Designing a minibinder for ribonuclease E inhibitor RraB

The target is ribonuclease E inhibitor RraB from Alphaproteobacteria.

Target sequence: MSDETWDWAEQRRDTEFTYAELKKEAGIAPGTVITLDLQFLPAETDSDEEAFMKALSSFGYDVNRYEEDDTVEATVEGVPFTIEDIWVHEERTTKIALARGFAPDGWGFWDPNDDSDEDDADDE

Starting binder: SLKNYSKKEIKRLARLVFRKYRREVAYILDESEAFRIRYENARKELKEIVGREVRYINPQLSLLRR

Co-folded model of the target and the binder:
Amino acid sequence: MSDETWDWAEQRRDTEFTYAELKKEAGIAPGTVITLDLQFLPAETDSDEEAFMKALSSFGYDVNRYEEDDTVEATVEGVPFTIEDIWVHEERTTKIALARGFAPDGWGFWDPNDDSDEDDADDE
Amino acid sequence: SLKNYSKKEIKRLARLVFRKYRREVAYILDESEAFRIRYENARKELKEIVGREVRYINPQLSLLRR
Repeated sequence: MSDETWDWAEQRRDTEFTYAELKKEAGIAPGTVITLDLQFLPAETDSDEEAFMKALSSFGYDVNRYEEDDTVEATVEGVPFTIEDIWVHEERTTKIALARGFAPDGWGFWDPNDDSDEDDADDE
Repeated sequence: SLKNYSKKEIKRLARLVFRKYRREVAYILDESEAFRIRYENARKELKEIVGREVRYINPQLSLLRR
């Protein structure tokens, strides 16, 4: 899989659309600081998970692997909820992923409008 | 019911449920309405599984497949 064959314009449009819909559906104020999780799945039979995780870590992302579904997740704190601030991370991590046989599979975050914040509070 | 899910478990469940509804094709060509329906269905299912409103948002429900 190659960066040069990837439809970057389509991915950017999807991010712009998703951001706009989330503002309407979840009521998240632009610029609210979130902790962003970017998620990736293997897309090639010869994907290199170890190399991908190491590269993400070298850029300063907190990296998790989910054995159950082969997801690799890059997490970054302190991201303002804006298209450009999300896109900077989405583009960077997607380039790292494509070079190592992974493809983006979305992104997520804990709702910043919750009064408990991102804390480590139990869910009880 | 008392279902005690860790943050990691909730994120995994949210990812799986949102992935499921990402592929659900609404026959409505209005992308905003399709997003709303998929988002609401995913949230409803997550709430049923977890037993409370899930605070994790994994919203990229576009039909863009990579």

All structures and binding effects described here are predicted by computation; none comes from an experiment.

Design 1. What do Arg55Gln, Tyr56Glu and Gln60His do to the starting binder?

Result: They are predicted to impair binding greatly, and no reliable complex emerges. Arg55 had paired with target Asp114, while Tyr56 lay against Trp110 and hydrogen-bonded to Asp37 and Gln39. Replacing that ring with a negative charge beside Asp37 is a plausible cause, though the mutations are not separated.

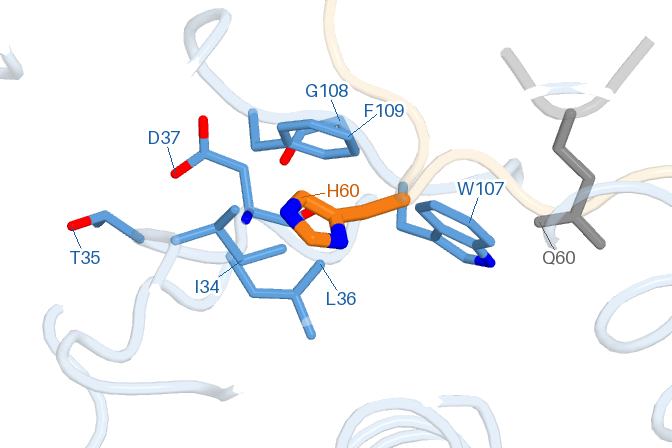
Gln60His overlaid on the earlier pose near target Trp107 and Gly108, with the old side chain gray, the new one orange and target residues blue. The close-ups each come from a single predicted structure, whose polar contacts are dashed; a bond that most other predictions lack is treated as absent in the text.

Design 2. How does the starting binder respond to Tyr56Asn and Arg65Tyr?

Result: It is far less likely to bind, by the model, and cannot be placed with confidence. Asparagine probably covers too little of the target surface that Tyr56 occupied, and tyrosine cannot reproduce Arg65's salt bridge to target Asp105.

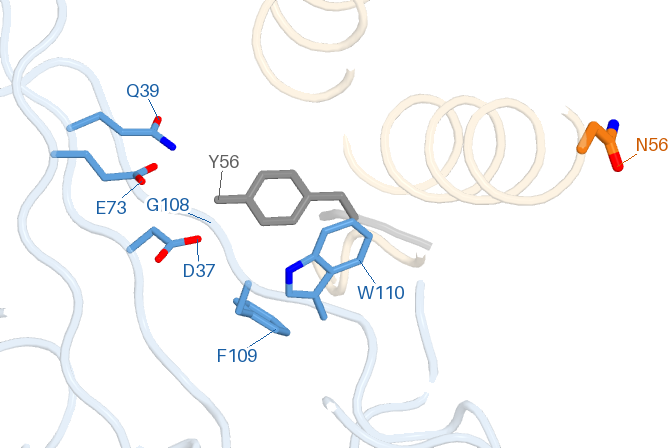
Tyr56Asn overlaid on the earlier pose, with target Asp37, Gln39 and Trp110.

Design 3. What follows from Ile57Phe and Gln60Phe?

Result: Predicted binding is about unchanged, so the starting binder stays. Phe57 trades target Leu22 for Ala26 and Ile28 but keeps the backbone hydrogen bond to Phe109, which may explain the tolerance. Phe60 loses glutamine's contact with target Gly106.

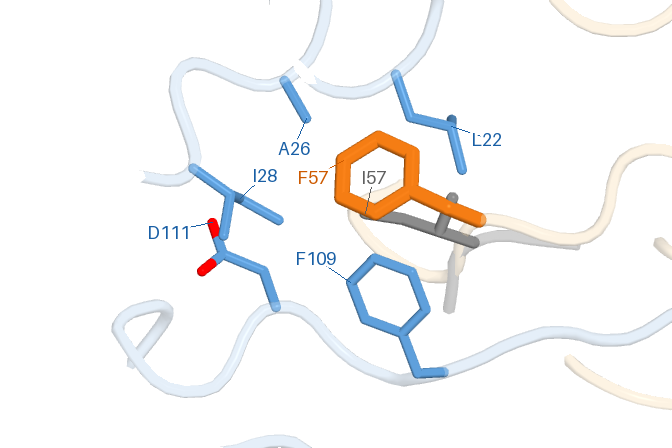
Ile57Phe with target Leu22, Ala26, Ile28 and Phe109.

Design 4. How do Ile10Pro, Arg12Asp and Leu64Glu fare?

Result: The calculation strongly disfavors them and finds no dependable pose. Proline may distort the first helix where Ile10 met target Trp110. The new acids could be repelled, since Arg12 had paired with target Glu68 and Leu64 rested on Glu10 and Asp14.

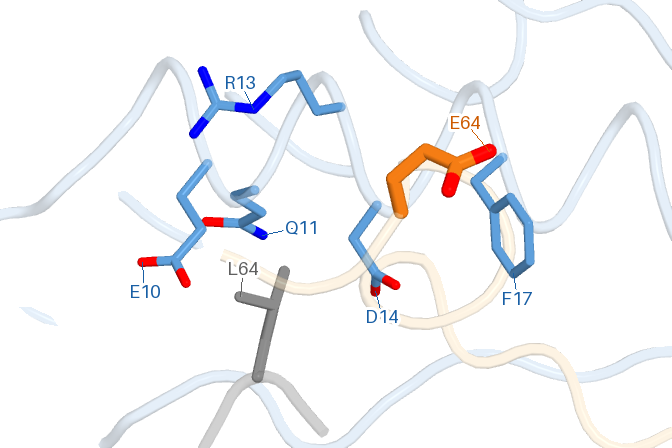
Leu64Glu overlaid on the earlier pose, with target Glu10 and Asp14.

Design 5. What happens with Phe18Trp and Arg55Lys?

Result: The pair is predicted to improve binding, making this the best design so far. Lys55 keeps the backbone hydrogen bond to target Asp111 and exchanges the Asp114 salt bridge for a hydrogen bond to that residue's backbone. Binder Tyr39 gains contact with target Ala26. Neither residue at position 18 steadily touches the target, and the contacts do not clearly explain the gain.

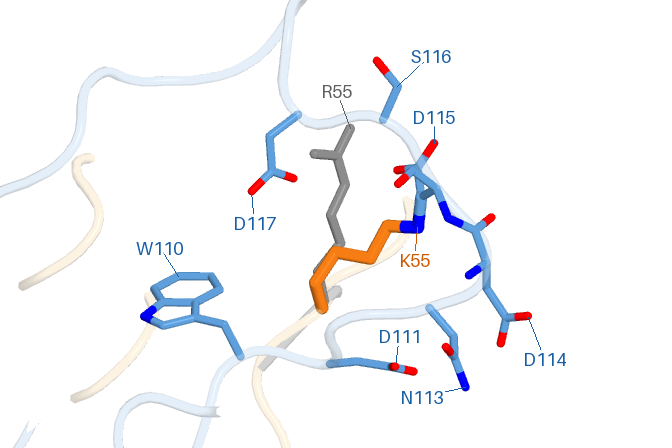
Arg55Lys with target Asp111 and Asp114.

Design 6. What do Lys7Arg and Asn41Leu do to design 5?

Result: The model sees little difference, and neither is kept. Arg7 stays against target Trp110 while shifting along the acidic tail, from Asp122 and Asp123 to Asp117. Position 41 remains clear of the target.

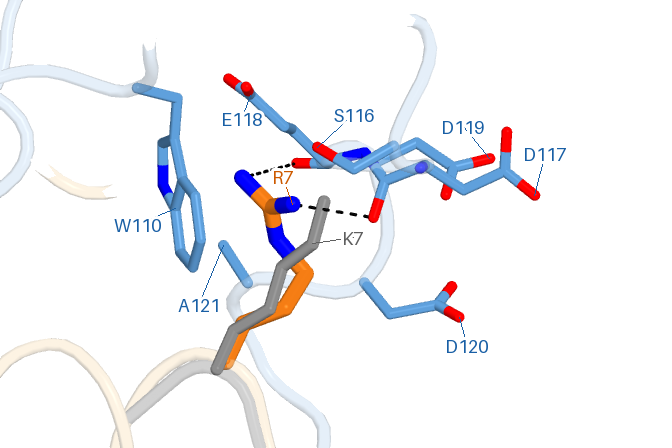
Lys7Arg with target Trp110 and Asp117.

Design 7. How does design 5 respond to Tyr39Asp and Pro59Lys?

Result: It becomes much less likely to bind, by the model, with no trustworthy pose. Tyr39 had rested on target Glu25 and Ala26, where aspartate could be repelled. Pro59 had nestled against target Thr18, Leu22 and Trp107, a largely nonpolar patch that probably suits lysine poorly.

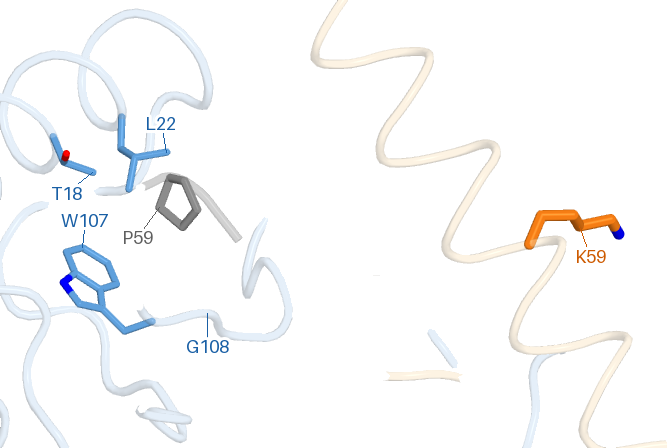
Pro59Lys overlaid on the earlier pose, with target Thr18, Leu22 and Trp107.

Design 8. What about Lys7Arg with Leu29Ser and Arg38Met?

Result: The calculation favors this combination, which becomes the best design so far. Arg7 keeps only its contact with target Trp110, while binder Arg12 and Arg15 gain salt bridges to Glu68. Positions 29 and 38 have no lasting target contact. Because Lys7Arg brought no gain in design 6, they may be helping indirectly.

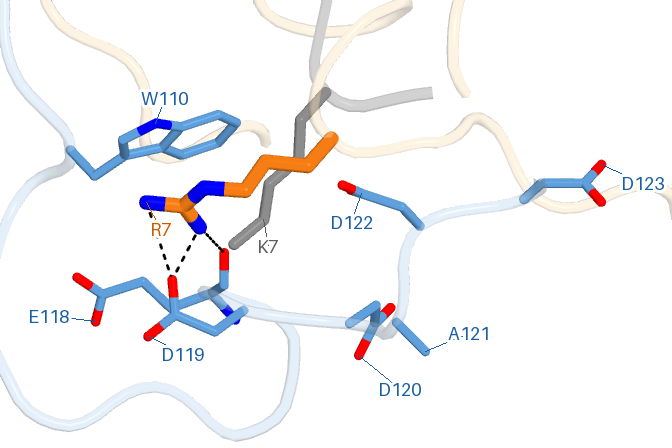
Lys7Arg with target Trp110, Asp122 and Asp123.

Design 9. What do Glu31Leu and Leu63Thr do to design 8?

Result: Predicted binding holds level, and design 8 stands. Leu31 still touches target Phe17 but lacks the salt bridge to Arg13. Thr63 gives up Pro104 and hydrogen-bonds to target Glu10 and Asp14, so losses and gains may cancel.

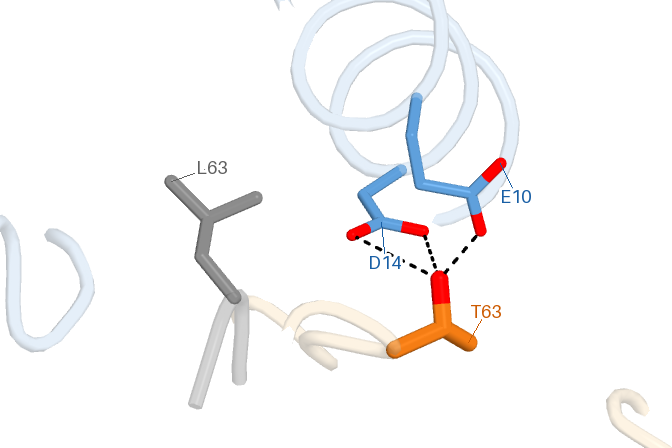
Leu63Thr with target Glu10 and Asp14, the old binder overlaid on the new pose.

Design 10. How do Lys11Glu, Arg19Glu and Arg66His fare?

Result: They are predicted to impair binding. Lys11 had formed salt bridges with target Asp37 and Glu73, and Glu11 now puts a like charge beside them. Glu19 loses the bridges to target Asp69 and Asp105, and His66 leaves Glu10. This acidic surface appears to prefer a positive partner.

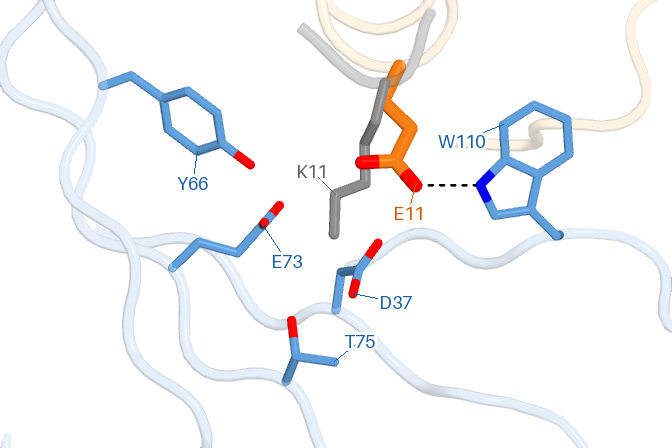
Lys11Glu with target Asp37, Glu73 and Trp110.

Design 11. What follows from Lys8Ile and Gln60Glu?

Result: The calculation is indifferent, and neither is kept. Lys8 had only grazed target Glu124. Glu60 still lies against target Gly106 and Trp107, but loses the hydrogen bonds to Thr15, Glu90 and Trp107 and sits near acidic Asp14 and Glu90. Those bonds therefore seem dispensable.

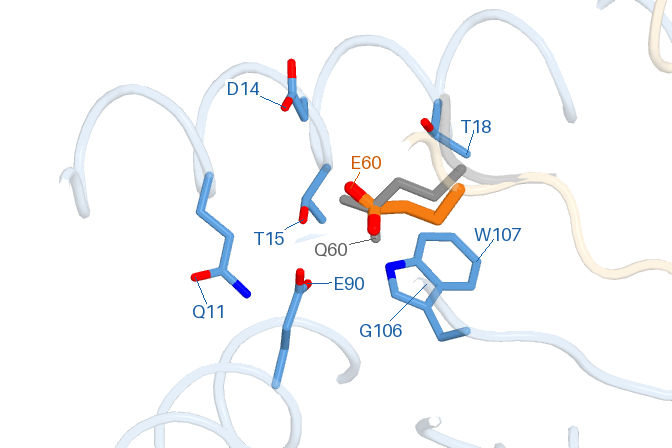
Gln60Glu with target Asp14, Glu90 and Trp107.

Design 12. What happens with Tyr39His and Asn58Thr?

Result: The model makes this design far less likely to bind than design 8. The smaller His39 touches target Glu25 but no longer Ala26. Thr58 still bonds to the backbone of target Trp107, but loses asparagine's hydrogen bond to Gln39 and its contact with Gly108. Shorter reach at either position could be responsible.

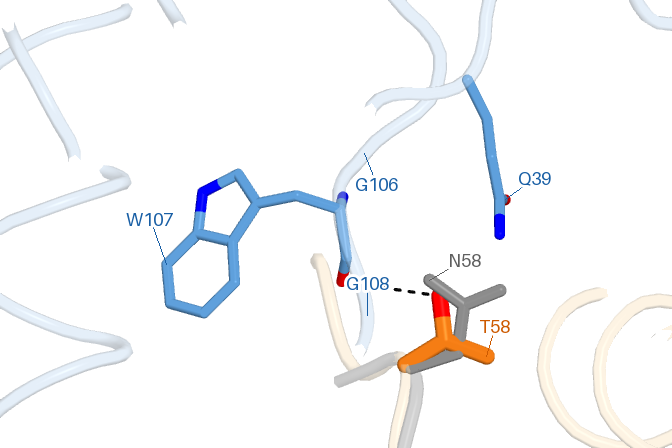
Asn58Thr with target Gln39, Trp107 and Gly108.

Design 13. How does design 8 respond to Arg12Trp and Arg66Tyr?

Result: The pair is disfavored by the calculation. Trp12 lies against target Tyr66 and Glu68 but cannot form arginine's salt bridge, and binder Arg15 also loses its bridge to Glu68. The binder's new Tyr66 leaves target Glu10 and just brushes Asp7. Aromatic bulk seems a poor substitute for these charges.

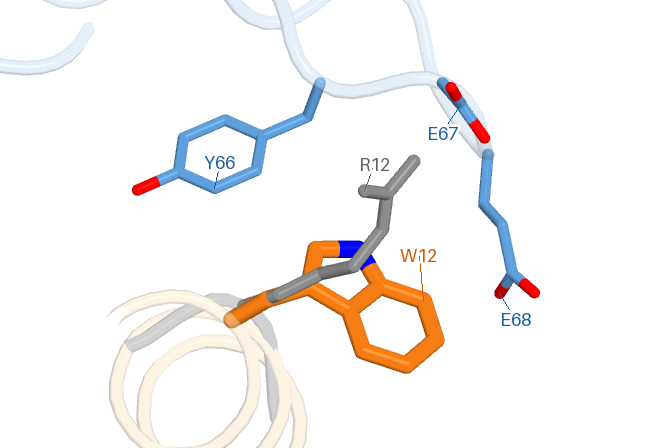
Arg12Trp with target Tyr66 and Glu68.

Design 14. What do Pro59Asn and Leu64Thr do?

Result: Binding is predicted to suffer. Asn59 gains a backbone hydrogen bond to target Trp107 but loses proline's contact with Leu22, while position 64 makes no steady contact before or after. Proline's nonpolar, rigid ring may be worth more than the new bond.

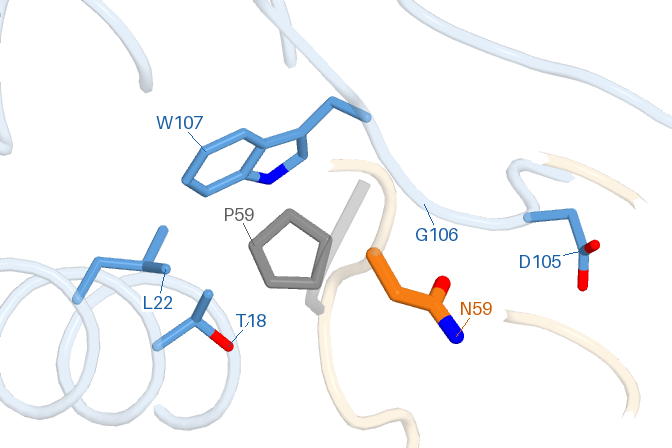
Pro59Asn with target Leu22 and Trp107.

Design 15. What about Ile10Arg, Arg19Trp and Leu61Ile?

Result: By the model, this design is about as likely to bind as design 8, which stays. Trp19 replaces the salt bridges to target Asp69 and Asp105 with a hydrogen bond to Asp105. Arg10 leaves target Trp110 for a bridge to Asp120, perhaps compensating. Ile61 loses only glancing contacts.

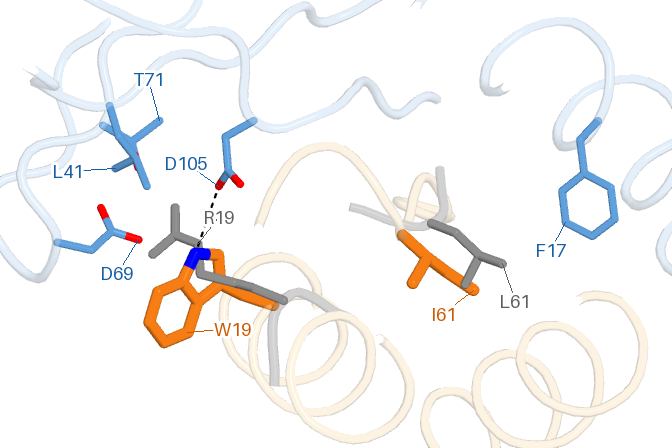
Arg19Trp and Leu61Ile with target Phe17, Asp69 and Asp105.

Design 16. How do Lys8Leu, Arg12Lys and Arg36Lys fare?

Result: Predicted binding scarcely moves, and none is kept. Lys12 preserves the contact with target Tyr66 and the salt bridge to Glu68, suggesting that either positive residue serves. Leu8 drops a faint contact with target Glu124, and Lys36 settles against Glu25.

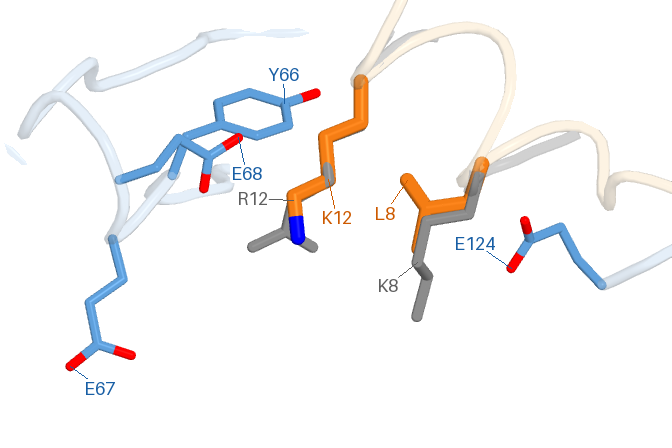
Arg12Lys and Lys8Leu with target Tyr66, Glu68 and Glu124.

Design 17. What follows from Asn4Ala, Ser6Thr and Gln60Met?

Result: The calculation has no clear preference, so design 8 remains. Positions 4 and 6 stay off the target. Met60 lies against target Asp14, Thr15, Gly106 and Trp107 without glutamine's hydrogen bonds, again suggesting that these add little.

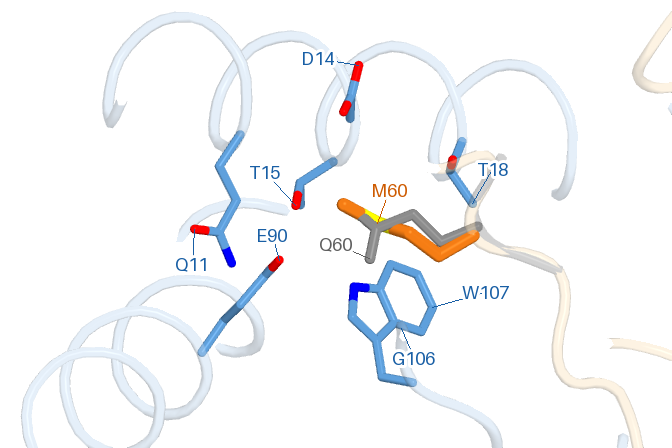
Gln60Met with target Asp14, Thr15 and Trp107.

Design 18. What happens with Arg19Tyr, Phe35Tyr and Pro59Val?

Result: Together they are predicted to impair binding severely. Tyr19 loses arginine's hold on target Asp69 and Asp105, and Tyr35 keeps most of its contacts but loses Glu25. Val59, like asparagine earlier, trades target Leu22 for a backbone bond to Trp107. Since tryptophan was tolerated at position 19, losing that charge may not be the whole explanation.

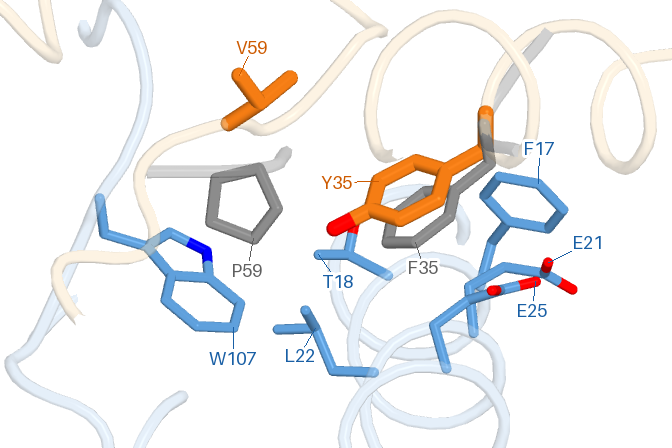
Phe35Tyr and Pro59Val with target Phe17, Leu22, Glu25 and Trp107.

Design 19. What do Lys55Arg and Gln60Gly do to design 8?

Result: The design is more likely to bind, by the model, and both mutations are kept. Arg55 retains the backbone bond to target Asp111. Gly60 gives up glutamine's side-chain contacts and bonds backbone to backbone with target Trp107, while binder Asn58 gains contact with Trp107 and Leu61 with Gln11. Glycine may let the loop settle closer, although its effect is not isolated.

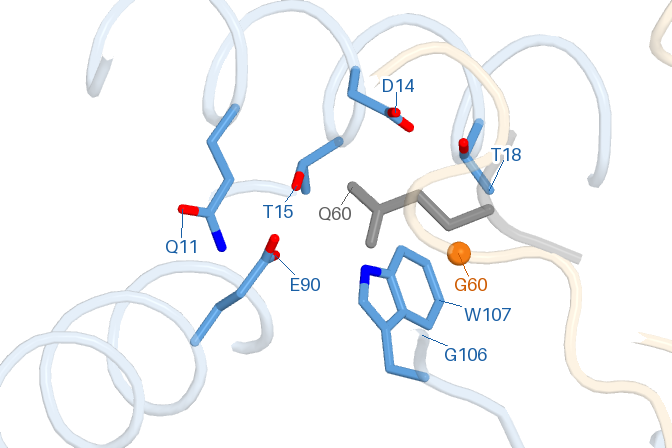
Gln60Gly with target Gly106 and Trp107.

Design 19 is the best overall. It carries Lys7Arg, Phe18Trp, Leu29Ser, Arg38Met and Gln60Gly, has a confidently modelled interface, and is far more likely to bind than the starting binder, by the model.

Final binder: SLKNYSRKEIKRLARLVWRKYRREVAYISDESEAFRIMYENARKELKEIVGREVRYINPGLSLLRR

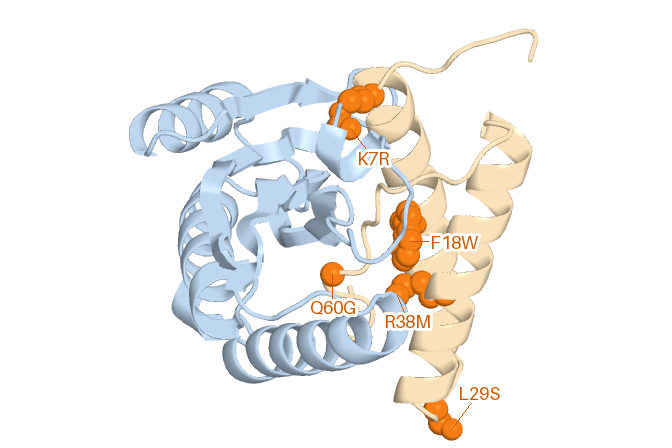
The whole final complex, with the target pale blue, the binder pale orange and side chains that differ from the start as orange spheres.

The predictions favor a binder that meets this target's acidic surface with positive charge. On the first helix, Lys11 pairs with target Asp37 and Glu73, arginine or lysine at 12 with Glu68, Arg15 with Glu68 and Asp69, and Arg19, Arg22 and Arg23 with Asp105. On the second helix, they favor the aromatic Phe35 and Tyr39 against the target helix running from Phe17 to Ala26.

In the binder's loop, the model favors Tyr56 beside target Asp37 and Trp110, a hydrophobic residue at 57, Asn58 reaching target Gln39, and Pro59 against Leu22. Position 60 accepts varied side chains, and the best design has glycine there. Backbone bonds from positions 55, 57 and 60 fasten the loop to target Asp111, Phe109 and Trp107.

The calculations argue against acids at binder positions 11, 12 and 19, proline in the first helix, and replacing Tyr39, Tyr56, Asn58, Pro59 or Arg66. Each warning comes from mutations made in groups, so the contribution of any single position remains an inference.